User: The target is the cobalamin biosynthesis protein CbiX from Bacillota.

Target sequence: MKEGIILLGHGSRREEANQEIHQMAKNIQERNPEGLYEVGFLSFGEPNIGDAAKRLIKKGVEKIIVMPMFLVTGNHIKRDIPSRLMMLKTTHPDVVFVLAKHFGPHPGILDIVEDRIKEAQAL

Starting nanobody: QVQLQESGGGLVQAGGSLRLSCKASGITFTINLWTWYRQAPGKERELVALIYSNGQTATVDSVKGRFTISRDNVQNTVYLEMNNLKPEDTAVYYCNALVYETDADYWGQGTQVTVSS

Predicted structure:
């Protein structure tokens, strides 16, 4: 089953915030050159999650993993993203959609926290 | 104080129809997403239908073609038209309203739908 990944941001009218999601997608694509990654946004920003899914489907993807680029839980994780996946399943019934866990208190996030504190201490 | 109140449930024979309503009071922001859920005894709550403020809708496959969701933004009300009801549609139905502005969601207390064979 051919897989694709949507790195899903909330989206912002402030384009520099959306560009951070795009940069993360570029970085993970470089780490996995064979992978199929797209960026998508729930609100402001391009592409929206629907267009991101269409791009992957045009590449022959049969399974889409949606990776929420969210630090903590909230109603987007609990309500909005699952509802958007239901709409996508309705539109693309031959594609499997899977929701990954958001970042949360993952050990890797803790490493980032310590690194950023260390950088600030050097100022 | 925000309150969501479902109404329109009841007992109906298979093949019949019901129209559920859910009215929100005390909300001053746009309700961006209305969702209907249902929960049958001993089962997990499941999503049934949804409607966004832009009018986009979706329904789960098991009710596709039988249930229609709509909303009235002036009345802050969501509706679920249920046609050709089956015994497996028997459940407590809940509405949920999500407001992006406050990142808050609200639940109704539920309304019972019972479909007899």
């Amino acid at each position: 089953m051919k897989e694709g990944i949507i790195l899903l941001g909330h989206g912002s009218r402030r384009e520099e915030a959306n560009q951070e999601i795009h940069q993360m997608a570029k970085n993970i694509q470089e780490r996995n050159p064979e992978g199929l990654y797209e960026v998508g946004f729930l609100s402001f920003g391009e592409p929206n999650i629907g267009d991101a899914a269409k791009r992957l489907i045009k590449k022959g993807v049969e399974k889409i993993i949606v990776m929420p680029m969210f630090l903590v839980t909230g109603n987007h994780i609990k309500r909005d993203i699952p509802s958007r996946l239901m709409m996508l399943k309705t539109t693309h019934p031959d594609v499997v959609f899977v929701l990954a866990k958001h970042f949360g208190p993952h050990p890797g996030i803790l490493d980032i926290v310590e690194d950023r504190i260390k950088e600030a201490q050097a100022l | 104080q925000v309150q969501l109140q479902e109404s329109g449930g009841g007992l109906v024979q298979a093949g019949g129809s019901l129209r559920l309503s859910c009215k929100a009071s005390g909300i001053t922001f746009t309700i961006n997403l209305w969702t209907w859920y249902r929960q049958a005894p001993g089962k997990e709550r499941e999503l049934v239908a949804l409607i966004y403020s832009n009018g986009q809708t979706a329904t789960v496959d098991s009710v596709k073609g039988r249930f229609t969701i709509s909303r009235d933004n002036v009345q802050n009300t969501v509706y679920l038209e249920m046609n050709n009801l089956k015994p497996e549609d028997t459940a407590v139905y809940y509405c949920n309203a999500l407001v992006y502005e406050t990142d808050a969601d609200y639940w109704g207390q539920g309304t019972q739908v019972t479909v007899s064979s």

Reply: All structures and binding effects here are computed predictions, not measurements.

User: Numbering each chain sequentially, what do the nanobody swaps L33H and D105M do?

Reply: This candidate ranks lower, and the starting design remains the current lead. L33 in CDR1 rests against target S83, while D105 in CDR3 touches target N75 and forms a salt bridge with R79. Methionine cannot supply that charge pairing, but the candidate has no reliable pose, and either swap could be responsible.

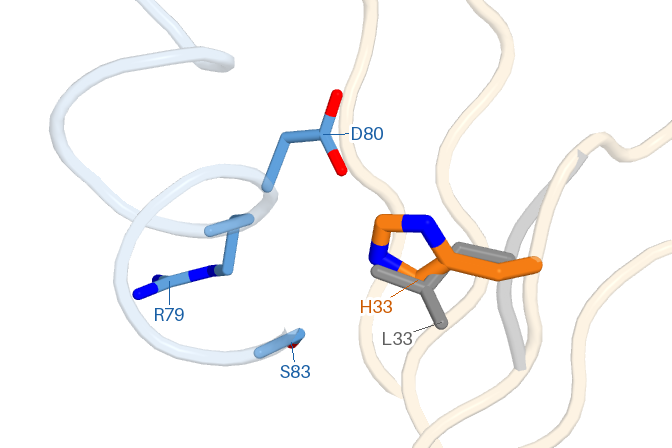
L33H laid onto the earlier design's pose near target R79, D80 and S83, with the old side chain gray, the new one orange and target residues blue. These views use one predicted model apiece and draw its polar contacts as dashes; the discussion ignores those that don't recur across predictions.

User: What about L50V with D103F?

Reply: The pair comes out behind in the prediction. L50 in CDR2 lies against target S83, M86 and M87, and D103 in CDR3 hydrogen-bonds through its backbone to target N75. Valine shortens one side chain and phenylalanine enlarges the other, but their placement is too uncertain to separate the effects.

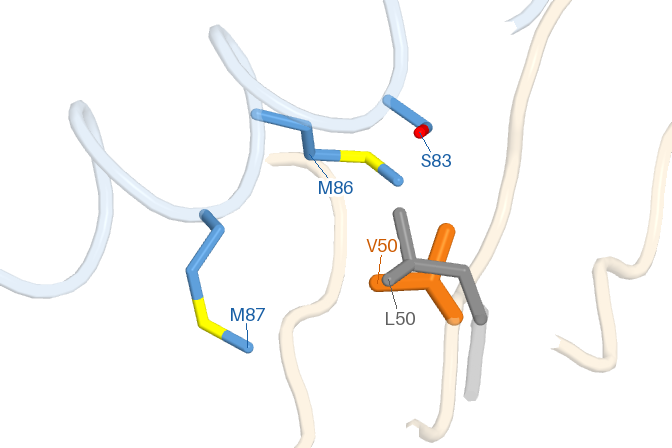
L50V beside target S83, M86 and M87.

User: And W34M with N54S?

Reply: The ranking is essentially unchanged, so neither swap is kept. Position 34 in CDR1 and position 54 in CDR2 make no lasting target contact before or after, which may explain the tolerance. Binder Y52 does lose its hydrogen bond to the backbone of target D80, at no apparent cost.

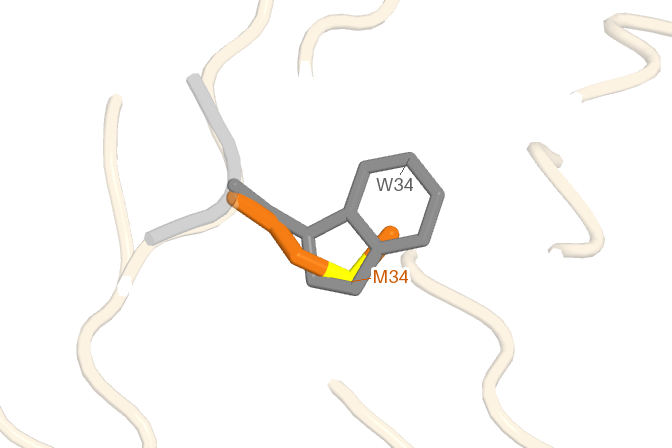
W34M, with no target residue close enough to draw.

User: How do L50F and D105F fare?

Reply: Together they are expected to reduce affinity. A ring at 50 may crowd target S83, M86 and M87, while one at 105 removes the charge that pairs with R79. Both explanations are inferences, since no clear binding arrangement emerges.

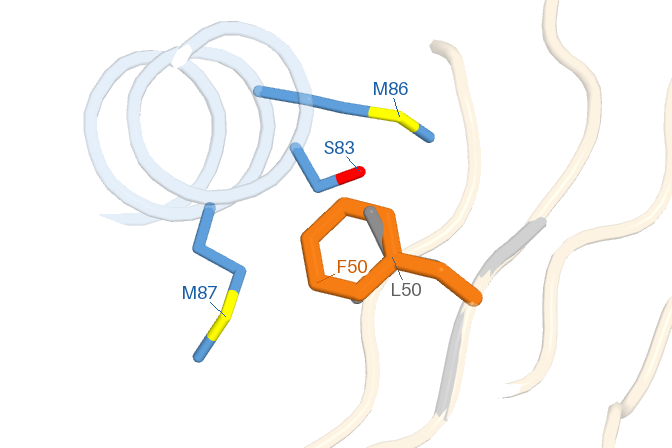
L50F laid onto the earlier design's pose near target S83, M86 and M87.

User: What does A58S do alone?

Reply: It ranks lower. A58 in CDR2 nestles against target M86 and M87, and with serine the complex is no longer predicted with confidence. A hydroxyl probably suits these greasy methionines poorly, because burying it costs hydration without providing a good hydrogen-bond partner.

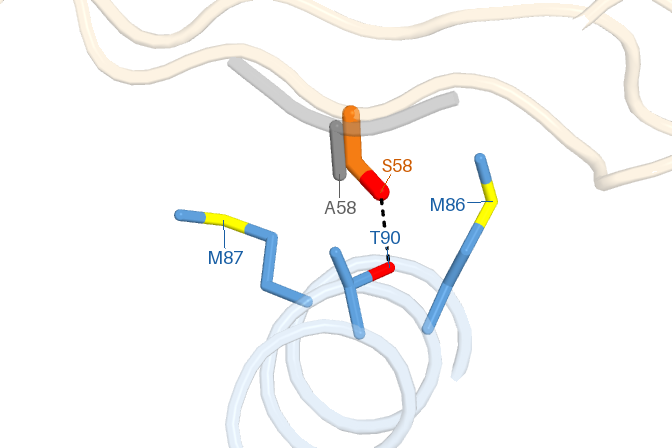
A58S beside target M86, M87 and T90.

User: What about A58V with L98G?

Reply: This candidate comes out behind in the prediction, with an uncertain pose. Valine adds branching where alanine meets target M86 and M87. Glycine removes the CDR3 side chain that touches target N75 and D80, and may loosen the loop. Either could explain the drop.

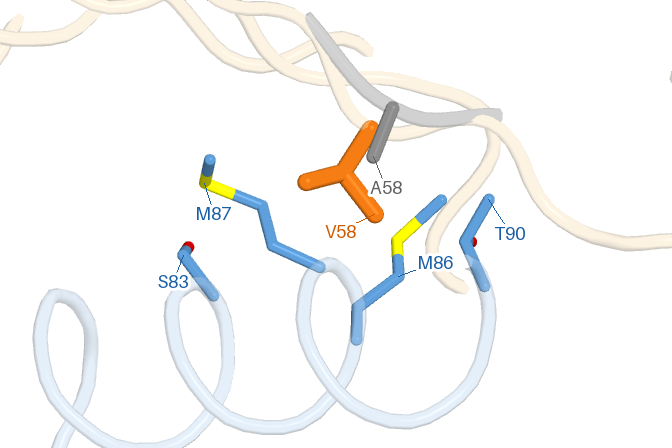
A58V laid onto the earlier design's pose near target S83, M86, M87 and T90.

User: And L50A with T59V?

Reply: These swaps are expected to enhance affinity greatly, and both pass into the current lead. A50 only grazes target S83, M86 and M87, where leucine made fuller contact. Position 59, also in CDR2, brushes target M86 and T90 as either threonine or valine.

Elsewhere, binder L33 gains contact with target R79 and framework L47 with P82, while V60 loses M86. Less bulk at 50 may let the target helix settle differently against the nanobody, though neither swap can be credited alone.

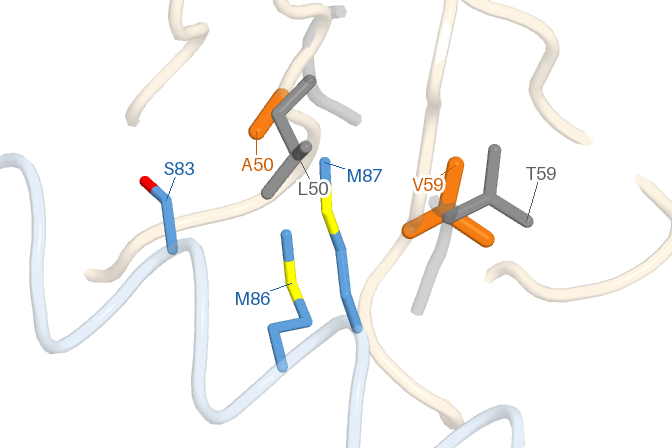
L50A and T59V with target S83, M86 and M87.

User: From there, what do A50T and D103T do?

Reply: They rank far lower. Threonine adds bulk and polarity beside the target methionines, where A50 makes only light contact. At 103, its branching could disturb the backbone that bonds to target N75. Without a dependable pose, the cause stays open.

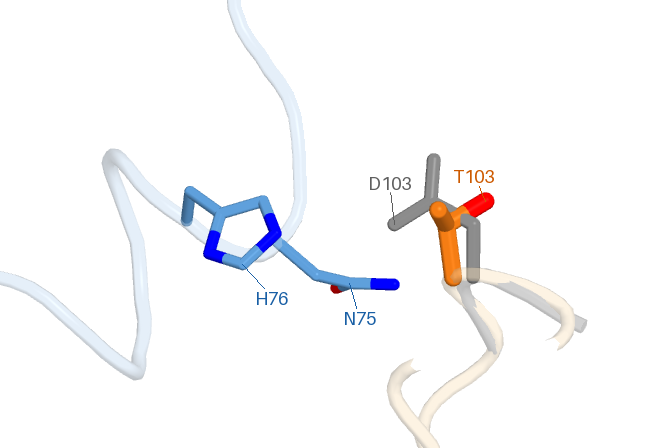
D103T laid onto the earlier design's pose near target N75 and H76.

User: How about L98Q with D105G?

Reply: The prediction puts this candidate far behind and gives it no trustworthy placement. Both original residues touch target N75, and D105 also pairs with R79. Making 98 polar while stripping the side chain from 105 plausibly weakens CDR3's hold on this patch.

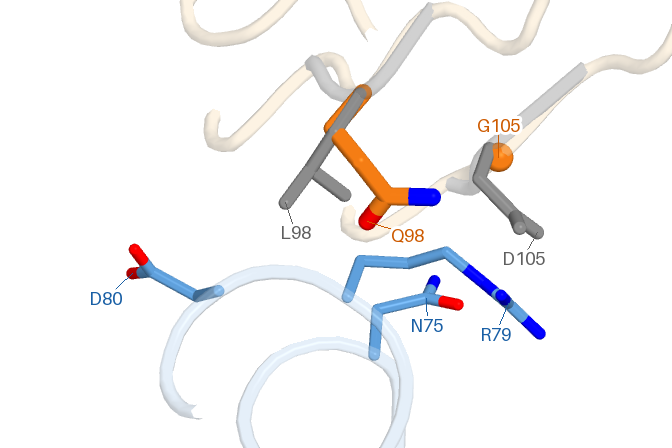
L98Q and D105G laid onto the earlier design's pose near target N75, R79 and D80.

User: What happens with Y52S and Y100P?

Reply: A large reduction in affinity is expected. Y52 in CDR2 and Y100 in CDR3 both hydrogen-bond to target D80 and R84. Y52 also covers S83, R84 and M87, while Y100 leans on H76 and D80. The new pose is unresolved, but serine is much shorter and proline constrains the backbone, so neither is likely to replace those contacts.

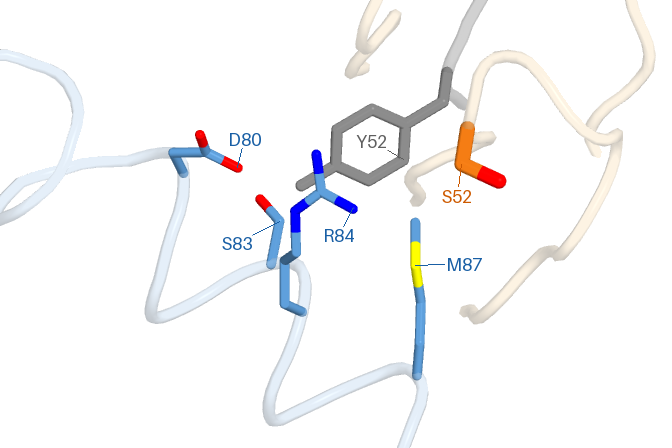
Y52S with target D80, S83, R84 and M87.

User: And L98F alone?

Reply: It ranks far lower. In the current lead, L98 touches target N75, whereas phenylalanine reaches H76 and R79 as well. The added contacts do not explain the loss, although the ring may be too bulky for this spot.

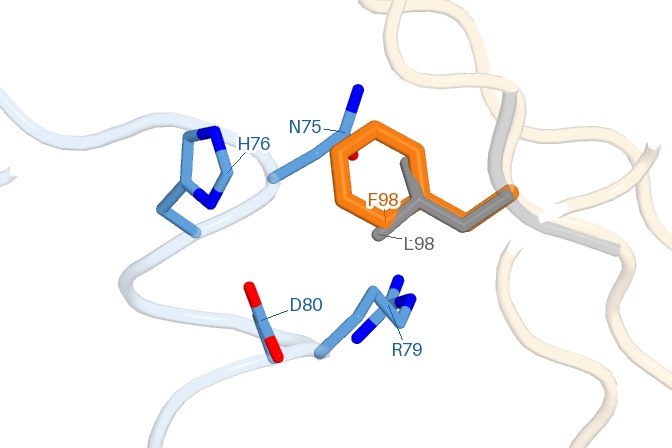
L98F among target N75, H76, R79 and D80.

User: What does Y100F do?

Reply: It comes out ahead in the prediction and joins the current lead. The ring stays against target H76 and D80, giving up the hydrogen bonds to D80 and R84, while binder D105 gains a hydrogen bond to target N75. The hydroxyl's bonds may not repay the cost of removing it from water, or its absence may let CDR3 sit better.

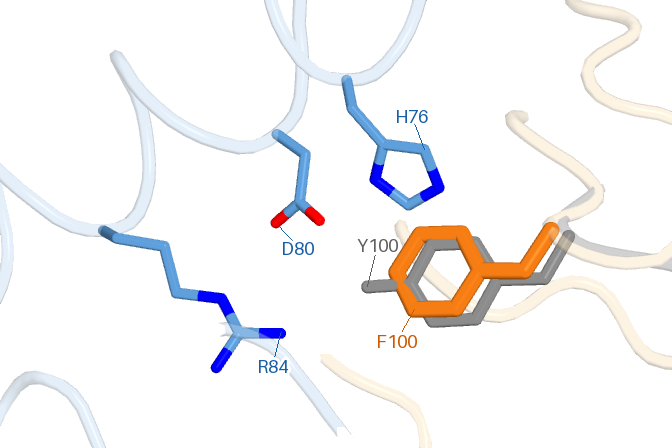
Y100F beside target H76, D80 and R84.

User: And F100H?

Reply: Histidine is expected to reduce affinity. It forms a hydrogen bond to target D80 but loses phenylalanine's close fit against H76 and D80. This suggests that nonpolar ring surface matters more here than a polar bond.

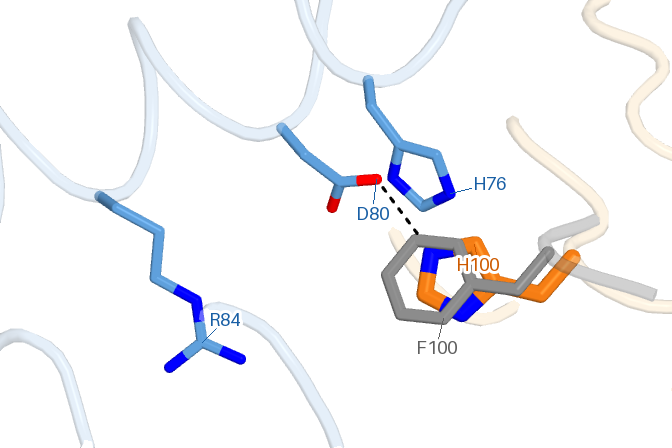
F100H beside target H76, D80 and R84.

User: How does N96E fare?

Reply: It ranks far lower, with no convincing pose. N96 in CDR3 only skims target R79. Glutamate might seem a natural partner for arginine, but a longer, charged side chain could be hard to bury here, or could repel nearby binder D105.

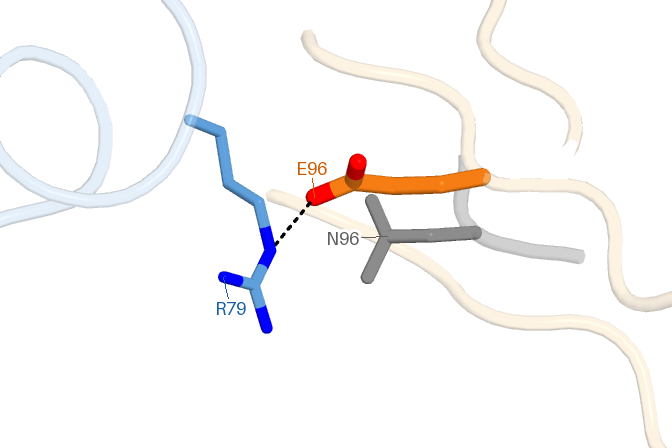
N96E near target R79.

User: What about Y52T?

Reply: It falls far behind in the prediction. Threonine keeps contact with target M87 but loses S83, R84 and the hydrogen bonds to D80 and R84. It has a hydroxyl too, but apparently lacks the reach that tyrosine's ring provides.

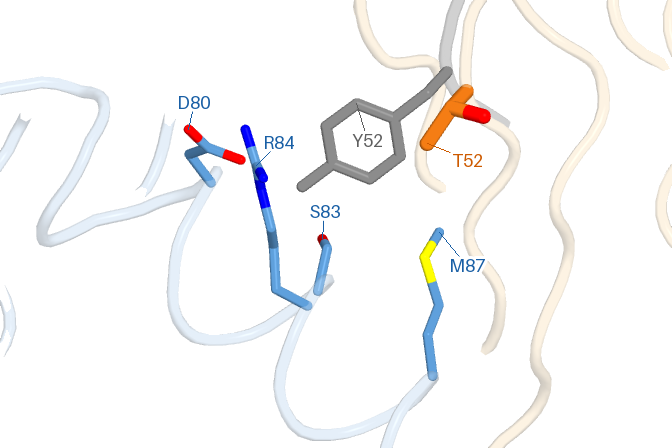
Y52T with target D80, S83, R84 and M87.

User: And Y52F with N96M?

Reply: That candidate ranks lower. F52 still lies against target S83 and R84, but loses M87 and tyrosine's hydrogen bonds. M96 makes fuller contact with target R79, and binder D103 now rests against N75. Meanwhile, binder D105 loses its salt bridge to R79, L33 loses R79, and L47 loses P82. The missing hydroxyl, methionine intruding around R79, or both could be responsible.

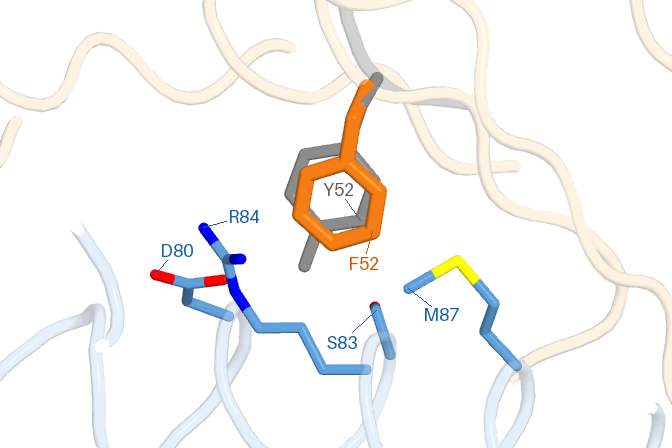
Y52F with target D80, S83, R84 and M87.

User: What does F100L do?

Reply: Leucine is expected to reduce affinity. It hardly reaches target H76 and loses D80, and a new contact between binder D61 and target K89 does not compensate. Hydrophobicity alone seems insufficient at 100, where a broad, flat ring fits better.

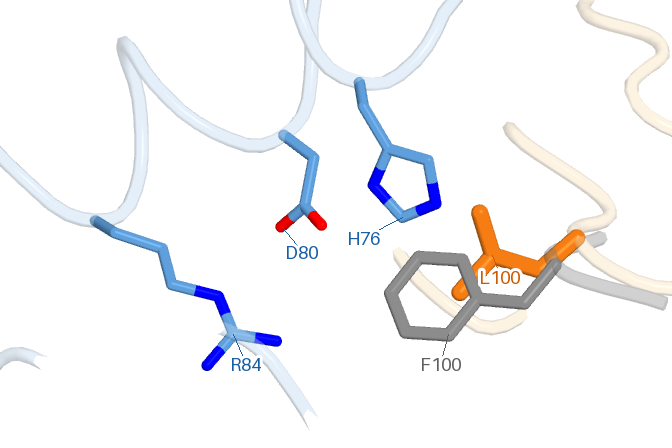
F100L with target H76, D80 and R84.

User: How about D105I?

Reply: It ranks far lower, and the binding arrangement becomes uncertain. Isoleucine can form neither aspartate's side-chain hydrogen bond to target N75 nor its salt bridge with R79. As a single swap, this is direct support for keeping aspartate here.

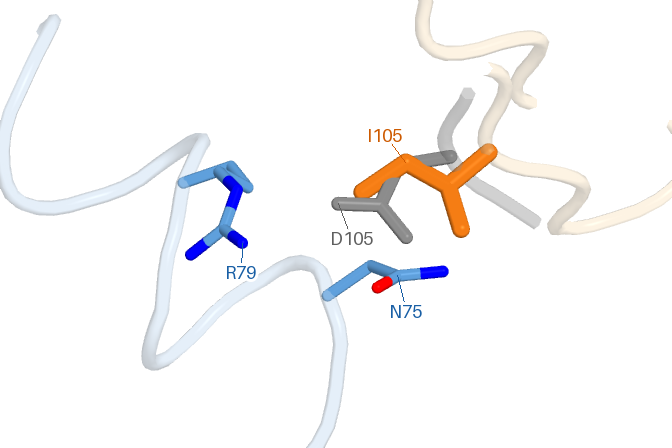
D105I near target N75 and R79.

User: And W34M with F100Y?

Reply: The pair comes out behind in the prediction. M34, like tryptophan, makes no steady target contact. Y100 keeps the ring against target H76 and D80 and restores the hydrogen bonds to D80 and R84, while binder D105 loses its bond to N75. This mirrors the earlier Y100F result, making tyrosine the likelier cause.

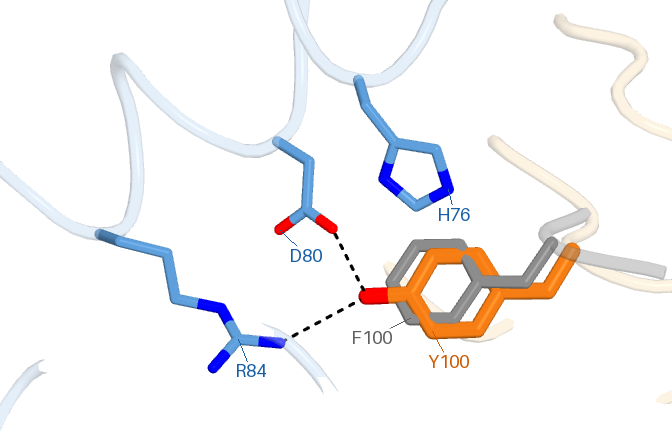
F100Y beside target H76, D80 and R84.

User: Which design is best overall?

Reply: The one carrying L50A, T59V and Y100F. It ranks far higher than the start, and its interface is predicted with confidence.

Final sequence: QVQLQESGGGLVQAGGSLRLSCKASGITFTINLWTWYRQAPGKERELVAAIYSNGQTAVVDSVKGRFTISRDNVQNTVYLEMNNLKPEDTAVYYCNALVFETDADYWGQGTQVTVSS

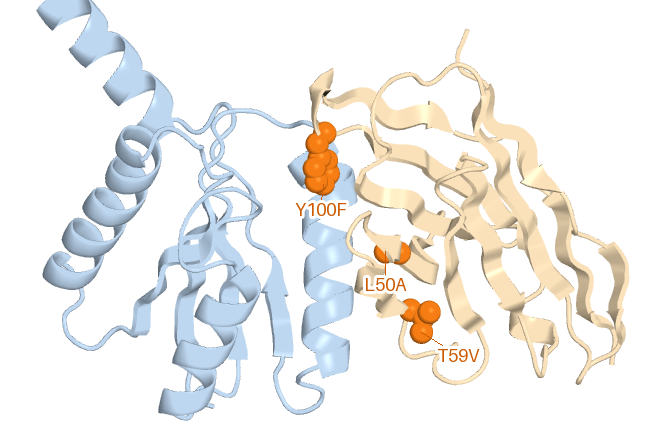
The whole final complex, with the target pale blue, the binder pale orange and side chains that differ from the start as orange spheres.

User: What does this target want from a binder?

Reply: The predictions favor polar partners around target N75, R79, D80 and R84, and compact nonpolar ones against M86 and M87. Binder Y52 supplies a ring and hydroxyl for D80 and R84, D105 supplies a carboxylate for N75 and R79, and the backbone of D103 bonds to N75. Position 100 does best with phenylalanine against H76 and D80, and 98 with leucine against N75.

Near the target methionines, the predictions favor alanine at 58 and the combination of A50 and V59. Binder L33, Y37 and W107 surround target R79, while L47 meets P82 and M86, and Q56 meets M87.

They disfavor a short side chain at 52, serine at 58, glutamate at 96, phenylalanine at 98, a polar ring or leucine at 100, and a hydrophobic replacement at 105. Extra contacts or hydrogen bonds do not by themselves improve predicted affinity.